Designing an antibody Fv against a DUF4162 domain

How can antibody loops grip a surface where greasy side chains lie among charged groups and backbone that needs hydrogen-bond partners? That is the problem posed by this site on a DUF4162 domain-containing protein from Micrococcaceae, which spans helix, strand and loop. All structures and binding effects described here come from computation, and none from experiment.

Target sequence: MDRINLRGSGNTSAAAAALKALPGVQHVDGGGTGLILTVQDGPSVMPAIVTGAGTAGMAVTSVEIARPDLESVFLHLTGKALRD

Starting Fv, with heavy chain (HC) and light chain (LC): VH: EVQLVESGGGLVQPGGSLRLSCAASGFTFSSAFMHWVRQAPGKGLEWVASILVGYGSTYYADSVKGRFTISADTSKNTAYLQMNSLRAEDTAVYYCARGSGPRLYTMDYWGQGTLVTVSS VL: DIQMTQSPSSLSASVGDRVTITCRASQSILNYLAWYQQKPGKAPKLLIYSASSLQSGVPSRFSGSRSGTDFTLTISSLQPEDFATYYCQQALGLPFTFGQGTKVEIK

Computed backbone of the complex, before any changes:
């Protein structure tokens, strides 16, 4: 399972509800300025997640994908400091 | 320095098979996201397949699903594209590319390409 | 699938000209867009990632910008080595998709 962190503003509650219904989305947690999704396969579902959140009223500003064995994805999402 | 060297292209008849290789050096291959992208003569770029080497996850364009298999051998720092049931529309230069560190889906280094011609 | 529509398909320009190429995504891709340069018989070369970040070793005359789903590559003063075909690519998710390309030719 991959973890996706969405950051943004707007109606994150409506976005969470809408994203829970998408194929391949297992769990959606969080609120305020960010949602944390547990998904089957991050690379495949990312376009639907960004579009779905936007349609539900969340202005997404960034996305992060984390997978235990994919360190370069962690670096991308959190910056170089975590890798150095 | 990062280097990617493709090989294995050639002339093959429809229905035939080829295996392409991408020999990698200059980076940690075992944690890389590796891609195959093709370009038909006079045409644009088309993504074909990807592999998350460390995790082993594979992804395919719909046009090649079921016919092509991407794989990697970390002991040889080499990615492969096994192409079966080849068709005339598979004729292209095939590039391997590495995903960028900050954005795995951006392809920061490319090989020189290897030509695959599928013709009677 | 996310479609990337690139314009113009070709343009003619002189050395020293300012060149602007646009790419539109069919849906939001945030800033996850890359620009590549390709010369005849050569592999593509990454110029810009994350819409506006310059890849290491790329001259500063290249720049990228974003307005919503519209993305722009600008060459501030065209040099002889810049005559090439340019492609955009969405880097948000699978399947990865490219624009059709823009050929920049010598006038």
């Amino acid at each position: 399972m991959d973890r996706i962190n969405l950051r943004g503003s707007g109606n994150t509650s409506a976005a969470a509800a809408a994203l829970k219904a998408l194929p391949g989305v297992q769990h959606v947690d969080g609120g305020g300025t960010g949602l944390i999704l547990t998904v089957q396969d991050g690379p495949s579902v990312m376009p639907a997640i960004v579009t779905g959140a936007g349609t539900a009223g969340m202005a997404v500003t960034s996305v992060e994908i984390a997978r235990p064995d994919l360190e370069s994805v962690f670096l991308h999402l959190t910056g170089k400091a975590l890798r150095d | 320095e990062v280097q990617l060297v493709e090989s294995g292209g050639g002339l093959v008849q429809p229905g035939g098979s080829l295996r392409l290789s991408c020999a990698a050096s200059g980076f940690t291959f075992s944690s890389a996201f590796m891609h195959w992208v093709r370009q038909a003569p006079g045409k644009g770029l088309e993504w074909v397949a990807s592999i998350l080497v460390g995790y082993g996850s594979t992804y395919y364009a719909d046009s090649v699903k079921g016919r092509f298999t991407i794989s990697a051998d970390t002991s040889k720092n080499t990615a492969y594209l096994q192409m079966n049931s080849l068709r005339a529309e598979d004729t292209a230069v095939y590039y391997c590319a590495r995903g960028s560190g900050p954005r795995l889906y951006t392809m920061d280094y490319w090989g020189q390409g290897t030509l695959v011609t599928v013709s009677s | 699938d996310i479609q990337m529509t690139q314009s113009p398909s070709s343009l003619s320009a002189s050395v020293g000209d300012r060149v602007t190429i646009t790419c539109r995504a069919s849906q939001s891709i945030l800033n996850y867009l890359a620009w590549y340069q390709q010369k005849p018989g050569k592999a593509p070369k990454l110029l810009i990632y994350s819409a506006s970040s310059l890849q290491s070793g790329v001259p500063s005359r290249f720049s990228g910008s974003r307005s919503g789903t519209d993305f722009t590559l600008t060459i501030s003063s065209l040099q002889p080595e810049d005559f090439a075909t340019y492609y955009c690519q969405q880097a948000l998710g699978l399947p990865f998709t490219f624009g059709q390309g823009t050929k920049v030719e010598i006038k």

Residues are numbered sequentially along each chain, not by an antibody numbering scheme. Binder residues carry HC or LC, and all others belong to the target. In the starting model, the HC CDR-H2 loop gathers around the target's Arg67, while the LC lies along the helix bearing Pro43, Pro47 and Val50 and reaches the strand at Val63. Each variant is built on, and compared with, the best design so far, called the current lead.

1. What happens when LC Y32L replaces an aromatic ring in CDR-L1 with a smaller aliphatic side chain? Result: Predicted binding is stronger, and this variant becomes the current lead. LC Tyr32 hydrogen-bonds to the backbone of Val63 and packs against Val63 and His76, whereas LC Leu32 rests on Gly79. The binder repositions, bringing HC Tyr55 onto Val73, HC Leu104 onto Leu75 and HC Tyr105 onto Leu77, while HC Leu52 leaves Leu70. These new nonpolar contacts probably outweigh the lost hydrogen bond.

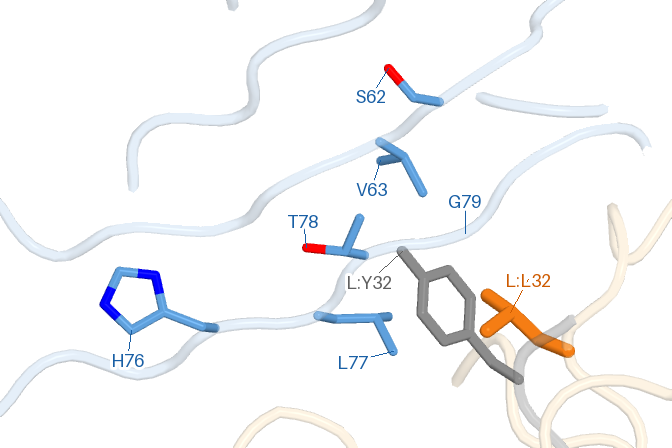
LC Y32L near target Val63, His76 and Gly79, with the old side chain gray, the new one orange and target residues blue. Each close-up shows one of several predicted models, with close polar atoms joined by dashes; the text follows the consensus of the predictions, so the two can differ.

2. How does the design respond to HC L52M/R103G, in CDR-H2 and CDR-H3? Result: The pair is expected to enhance affinity, and both mutations are carried forward. HC Leu52 only grazes Arg67, but the longer, more flexible HC Met52 packs against both Arg67 and Pro43. HC position 103 has no steady target contact as either arginine or glycine. The pose shifts, so that LC Leu94 gains Ser44 while three contacts go: HC Tyr55 with Val73, HC Leu104 with Leu75, and LC Gln27 packing with Pro47. Better filling by methionine is plausible, but so is a change in loop shape from glycine, and neither is tested alone.

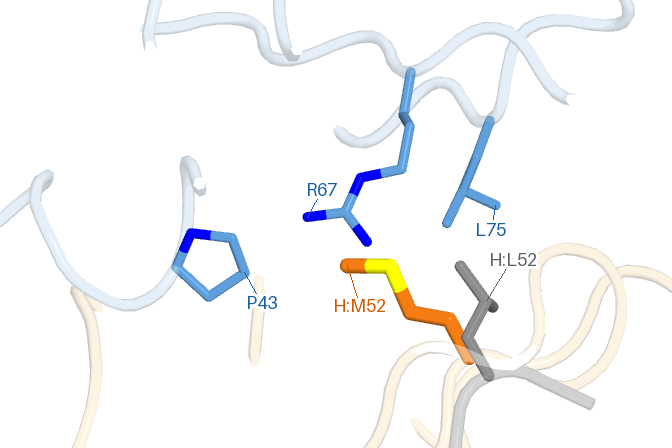
HC L52M with target Pro43, Arg67 and Leu75.

3. What does removing a CDR-L1 side chain with LC L32G do? Result: The variant scores far below the current lead and is dropped. LC Leu32 packs on Gly79, whereas LC Gly32 merely brushes Thr51 in an altered pose. Glycine offers no side chain to bury and loosens the backbone. Since leucine also outranks tyrosine, this position seems to suit a medium-sized nonpolar group.

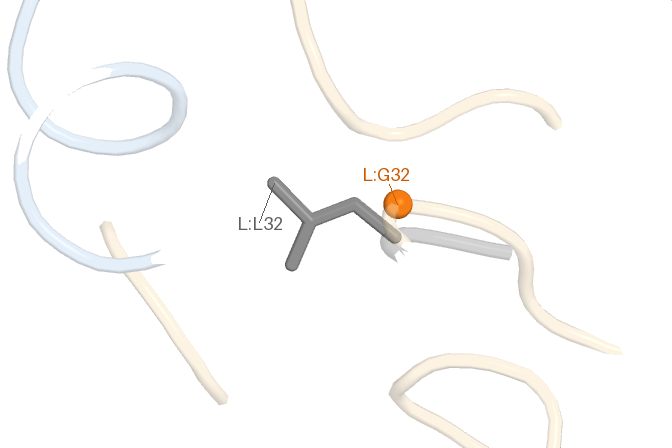
LC L32G, with the old binder laid onto the new pose and no target residue close enough to draw.

4. What comes of HC Y55W/L104I, a larger ring in CDR-H2 and a leucine isomer in CDR-H3? Result: Predicted binding is weaker, so neither mutation stays. HC Trp55 spreads over Ile65, Arg67 and Val73, where tyrosine packs only on Arg67, and HC Ile104 meets Leu75 instead of Leu77. As the binder moves, LC Leu32 trades Gly79 for Leu77 and LC Leu94 loses Ser44. The wider footprint of tryptophan may come at the cost of fit elsewhere, though either mutation could be responsible.

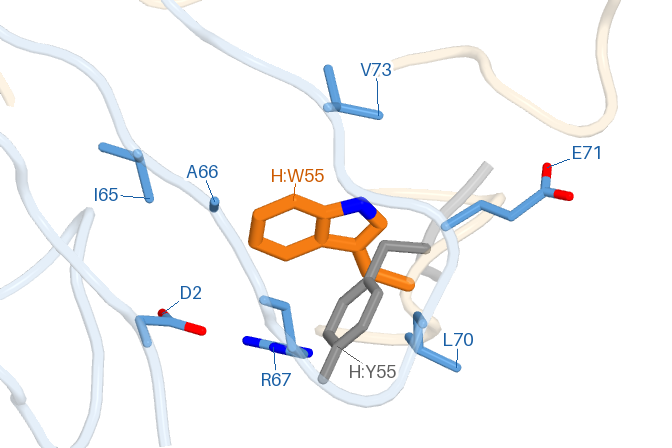
HC Y55W with target residues including Ile65, Arg67 and Val73.

5. What is the effect of HC L104T, which puts a short, hydroxyl-bearing side chain in CDR-H3? Result: It is expected to hurt binding greatly and is not kept. Leucine's packing against Leu77 gives way to a glancing contact between HC Thr104 and Leu75. In the shifted pose HC Tyr105 gains Leu75, but LC Leu32 loses Gly79 and LC Leu94 loses Ser44. Threonine probably lacks the reach to fit against Leu77 as leucine does.

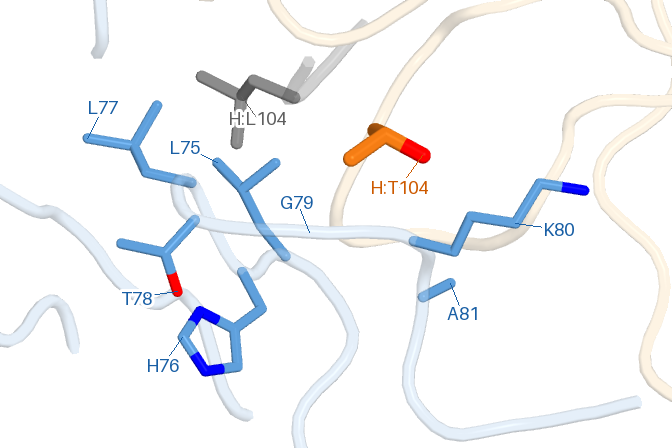
HC L104T beside the target stretch from Leu75 to Ala81.

6. How does HC S57T/L104D fare, with an added methyl group in CDR-H2 and a negative charge in CDR-H3? Result: It ranks worse, and the current lead stands. HC Ser57 hydrogen-bonds to Arg67, but HC Thr57 only skims Asp41, despite retaining a hydroxyl. HC Asp104 gives up Leu77 and finds no steady partner, as might be expected of a carboxylate near nonpolar residues. The pose changes and LC Leu32 leaves Gly79. The contacts do not explain why this pair costs less than HC L104T alone.

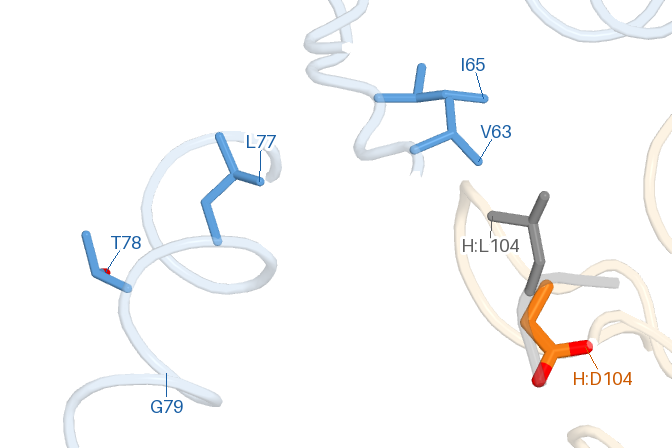
HC L104D with target residues including Val63, Ile65 and Leu77.

7. What does moving a side-chain branch in CDR-L1 with LC L30I do? Result: This variant scores above the current lead and takes its place. LC Ile30 keeps leucine's contacts with Val50, Val60 and Val63 and adds Thr61 and Ala81. Elsewhere, HC Tyr55 gains a hydrogen bond to the backbone of Pro68 and packs on Val73 again. The two isomers have the same size and similar hydrophobicity, so the likely advantage is shape: branching closer to the backbone seems to fit this patch between helix and strand more snugly.

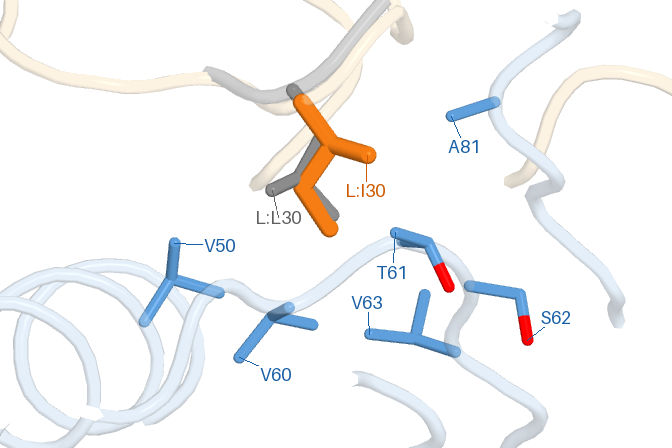
LC L30I among target Val50, Val60, Thr61, Val63 and Ala81.

8. What follows when HC S31Y/M52W places aromatic rings in CDR-H1 and CDR-H2? Result: Predicted binding is much weaker, and both mutations are discarded. HC Tyr31 packs on Leu70, where serine has only a faint contact with Leu75. HC Trp52 retains Pro43 and Arg67 but lacks the contact that methionine makes with Leu75 in the current lead. The binder shifts, and HC Tyr59 gains Pro43, while HC Tyr55 loses Val73 and HC Leu104 loses Leu77. The added bulk may push these loops out of place, but the blame cannot be assigned to one ring.

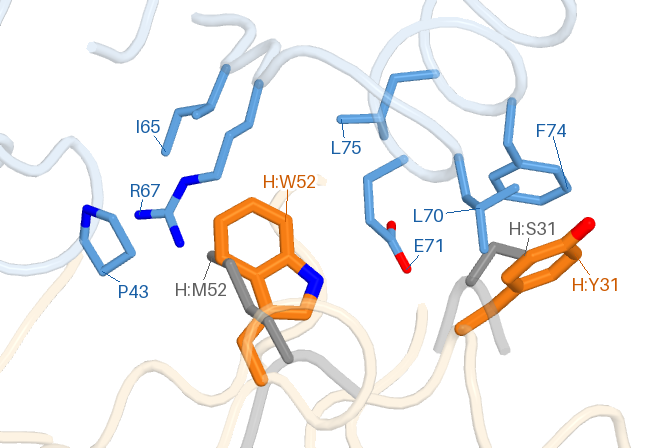
HC S31Y/M52W with target residues including Pro43, Arg67, Leu70 and Leu75.

9. How does LC S52T, one extra methyl group in CDR-L2, affect the design? Result: The mutation is expected to reduce affinity, so serine stays. Both LC Ser52 and LC Thr52 sit at the fringe of the interface, hardly reaching Leu82. The contacts offer no explanation for the loss.

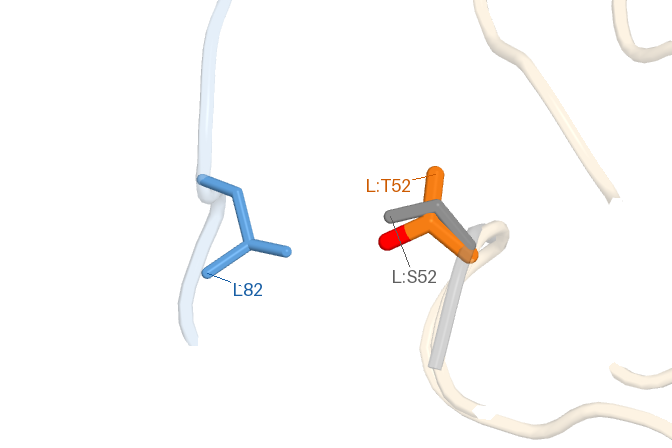
LC S52T beside target Leu82.

10. What happens when HC F33V exchanges a CDR-H1 ring for a small branched side chain? Result: The variant ranks far worse and is set aside. Neither HC Phe33 nor HC Val33 touches the target steadily, yet the neighboring loops change. HC Met52 loses Pro43, and HC Tyr55 loses its hydrogen bonds to the backbone of Arg67 and Pro68, although HC Gly103 gains a backbone hydrogen bond with His76. The phenylalanine probably braces CDR-H2, which would explain how a residue with no contact of its own can matter so much.

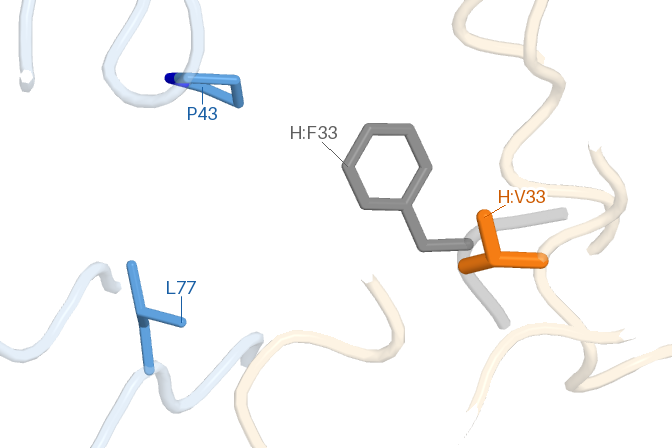
HC F33V with target Pro43 and Leu77.

11. What is the outcome of HC S57L, which makes a small polar CDR-H2 residue larger and nonpolar? Result: It scores far below the current lead and is not retained. HC Ser57 hydrogen-bonds to Arg67, but with leucine the complex cannot be modelled reliably, so no new contacts can be described. Leucine has no hydroxyl to offer the arginine and may also crowd it. Threonine loses the same bond in variant 6, suggesting that small size matters along with polarity.

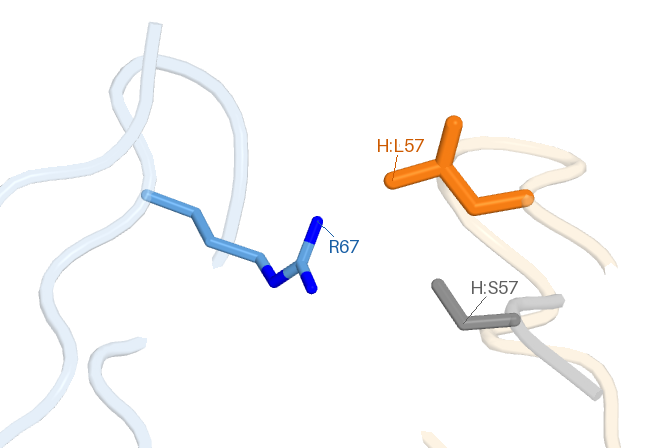
HC S57L beside target Arg67.

12. What does deleting a single hydroxyl from CDR-H2 with HC Y55F do? Result: Predicted affinity falls sharply, and tyrosine is kept. In the current lead, HC Tyr55 hydrogen-bonds to the backbone of Arg67, Pro68 and Val73 and packs on Arg67 and Val73. HC Phe55 makes none of those hydrogen bonds and lies against Arg67, Leu70 and Phe74. In the new pose HC Tyr59 gains Pro43, and HC Pro102 and LC Leu32 reach Leu77, but HC Met52 loses Pro43, HC Leu104 loses Leu77 and LC Ile30 loses Val50. The hydroxyl appears to fix the ring against the target's backbone in a way that packing alone cannot.

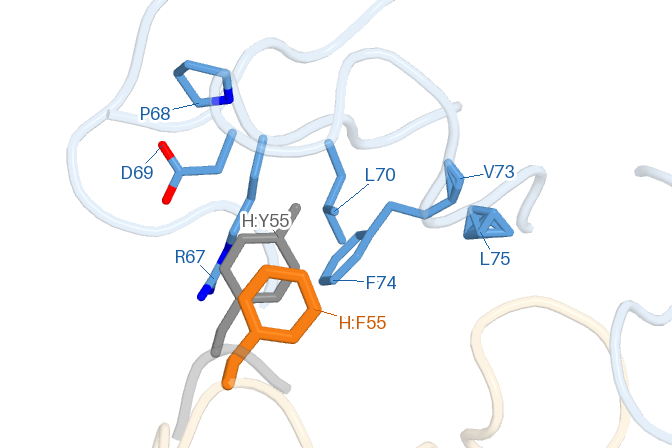
HC Y55F with target residues including Arg67, Pro68, Val73 and Phe74.

13. How does the design take HC Y105L in CDR-H3 together with LC I30N in CDR-L1? Result: The combination ranks far worse, and neither mutation goes forward. No trustworthy pose emerges. In the current lead, HC Tyr105 spans Pro43 and Leu77, and LC Ile30 fills the patch around Val50, Val60 and Val63. Leucine may be too short for the first role, and asparagine's amide too polar for the second. Either or both could account for the loss.

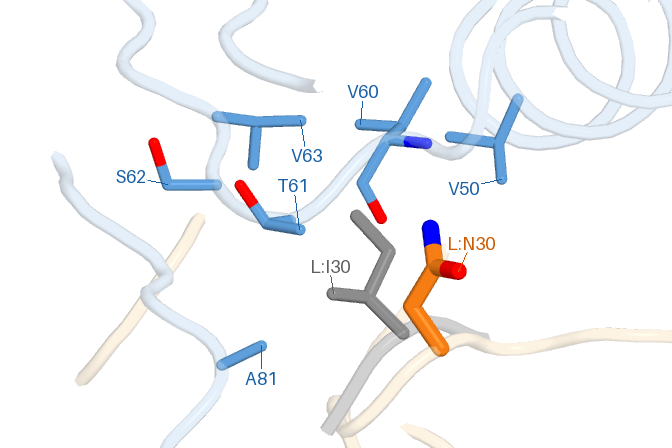
LC I30N laid onto the earlier design's pose, near target Val50, Val60 and Val63.

14. What about LC Q27Y/I30K, which brings a ring and a positive charge into CDR-L1? Result: The pair is expected to hurt binding severely and is dropped. The binder's placement is too uncertain to give new contacts. The mutations remove LC Gln27, which hydrogen-bonds to Thr51 and the backbone of Pro47, and LC Ile30 with its nonpolar packing. A lysine among valines would probably shed water without finding a countercharge, though its effect cannot be separated from the tyrosine's.

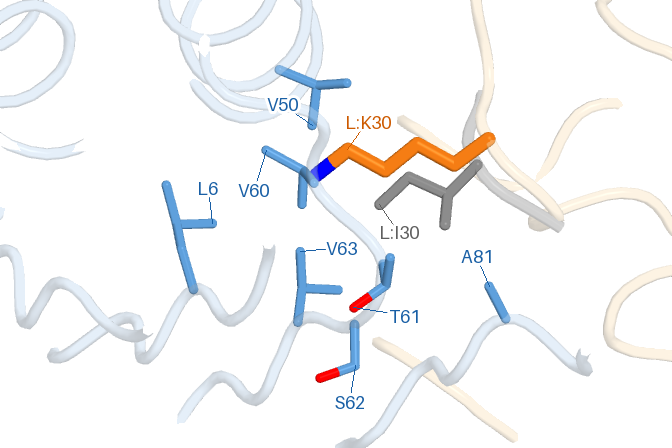
LC I30K laid onto the earlier design's pose, near target Leu6, Val50, Val60 and Val63.

15. What does HC L104T do in CDR-H3 now that the current lead carries LC Ile30? Result: Predicted binding is again far weaker, so leucine remains. Here HC Leu104 packs on Val63, Leu77 and Thr78, and its backbone hydrogen-bonds with that of Thr78. HC Thr104 packs only on Leu75. The binder shifts, LC Leu32 gains Leu77, and HC Tyr55 loses its Pro68 hydrogen bond and Val73 packing. A large loss in two backgrounds suggests that leucine's fit helps seat the whole interface.

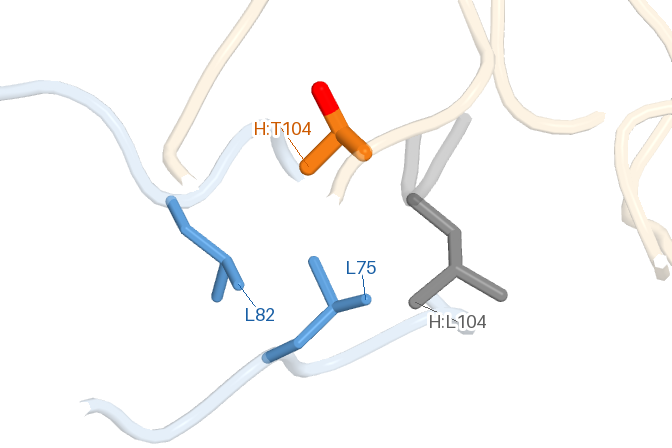
HC L104T with target Leu75 and Leu82, the old binder laid onto the new pose.

16. What is the effect of LC I30S, which places a small polar side chain in CDR-L1? Result: This variant scores far below the current lead and is not adopted. Isoleucine contacts Val50, Val60, Thr61, Val63 and Ala81, whereas the serine variant yields no dependable model of the complex. Serine presumably leaves that patch unfilled. Unlike the asparagine and lysine variants, this one isolates LC position 30, and it supports the need for a nonpolar side chain there.

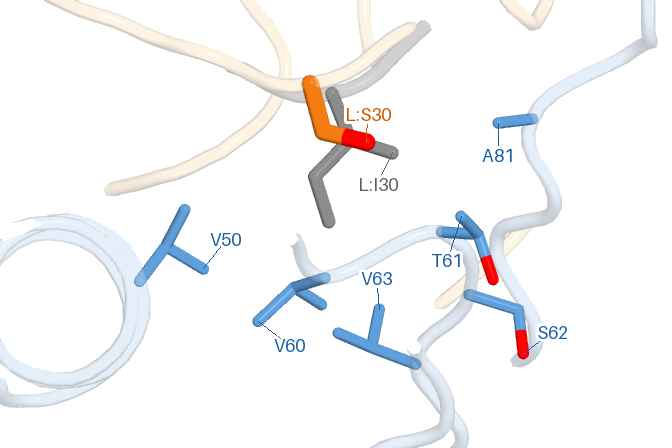
LC I30S laid onto the earlier design's pose, near target Val50, Val60, Val63 and Ala81.

The best design overall is variant 7, which carries HC L52M/R103G and LC L30I/Y32L. It ranks far better than the starting Fv, and its interface is predicted with confidence.

Final sequence: VH: EVQLVESGGGLVQPGGSLRLSCAASGFTFSSAFMHWVRQAPGKGLEWVASIMVGYGSTYYADSVKGRFTISADTSKNTAYLQMNSLRAEDTAVYYCARGSGPGLYTMDYWGQGTLVTVSS VL: DIQMTQSPSSLSASVGDRVTITCRASQSIINLLAWYQQKPGKAPKLLIYSASSLQSGVPSRFSGSRSGTDFTLTISSLQPEDFATYYCQQALGLPFTFGQGTKVEIK

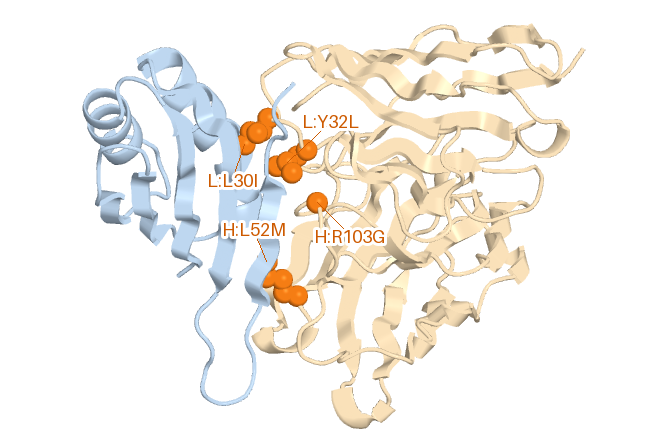
The whole final complex, with the target pale blue, the binder pale orange and side chains that differ from the start as orange spheres.

What does this target want from a binder? On its nonpolar surfaces, the predictions favor well-fitted aliphatic side chains: isoleucine at LC 30 against Val50, Val60 and Val63, leucine at LC 32 over Gly79, and leucine at HC 104 against Val63, Leu77 and Thr78. HC Tyr105 spans Pro43 and Leu77, and HC Met52, favored together with HC Gly103, covers Pro43, Arg67 and Leu75. Around Arg67 they favor well-placed hydroxyls, with tyrosine at HC 55 and serine at HC 57, and HC Phe33 apparently supporting the loop.

The model also retains HC Tyr59 hydrogen-bonded to Asp41 and Arg67, LC Asn31 to the backbone of Lys80, and LC Gln27, Leu92 and Leu94 along the helix, though none is mutated alone. The predictions argue against small or polar residues at LC 30 and HC 104, glycine at LC 32, threonine at LC 52, shrinking HC Phe33, and removing either hydroxyl at HC 55 or 57. Tryptophan at HC 52 or 55 also looks unpromising, although it is tried only alongside other mutations.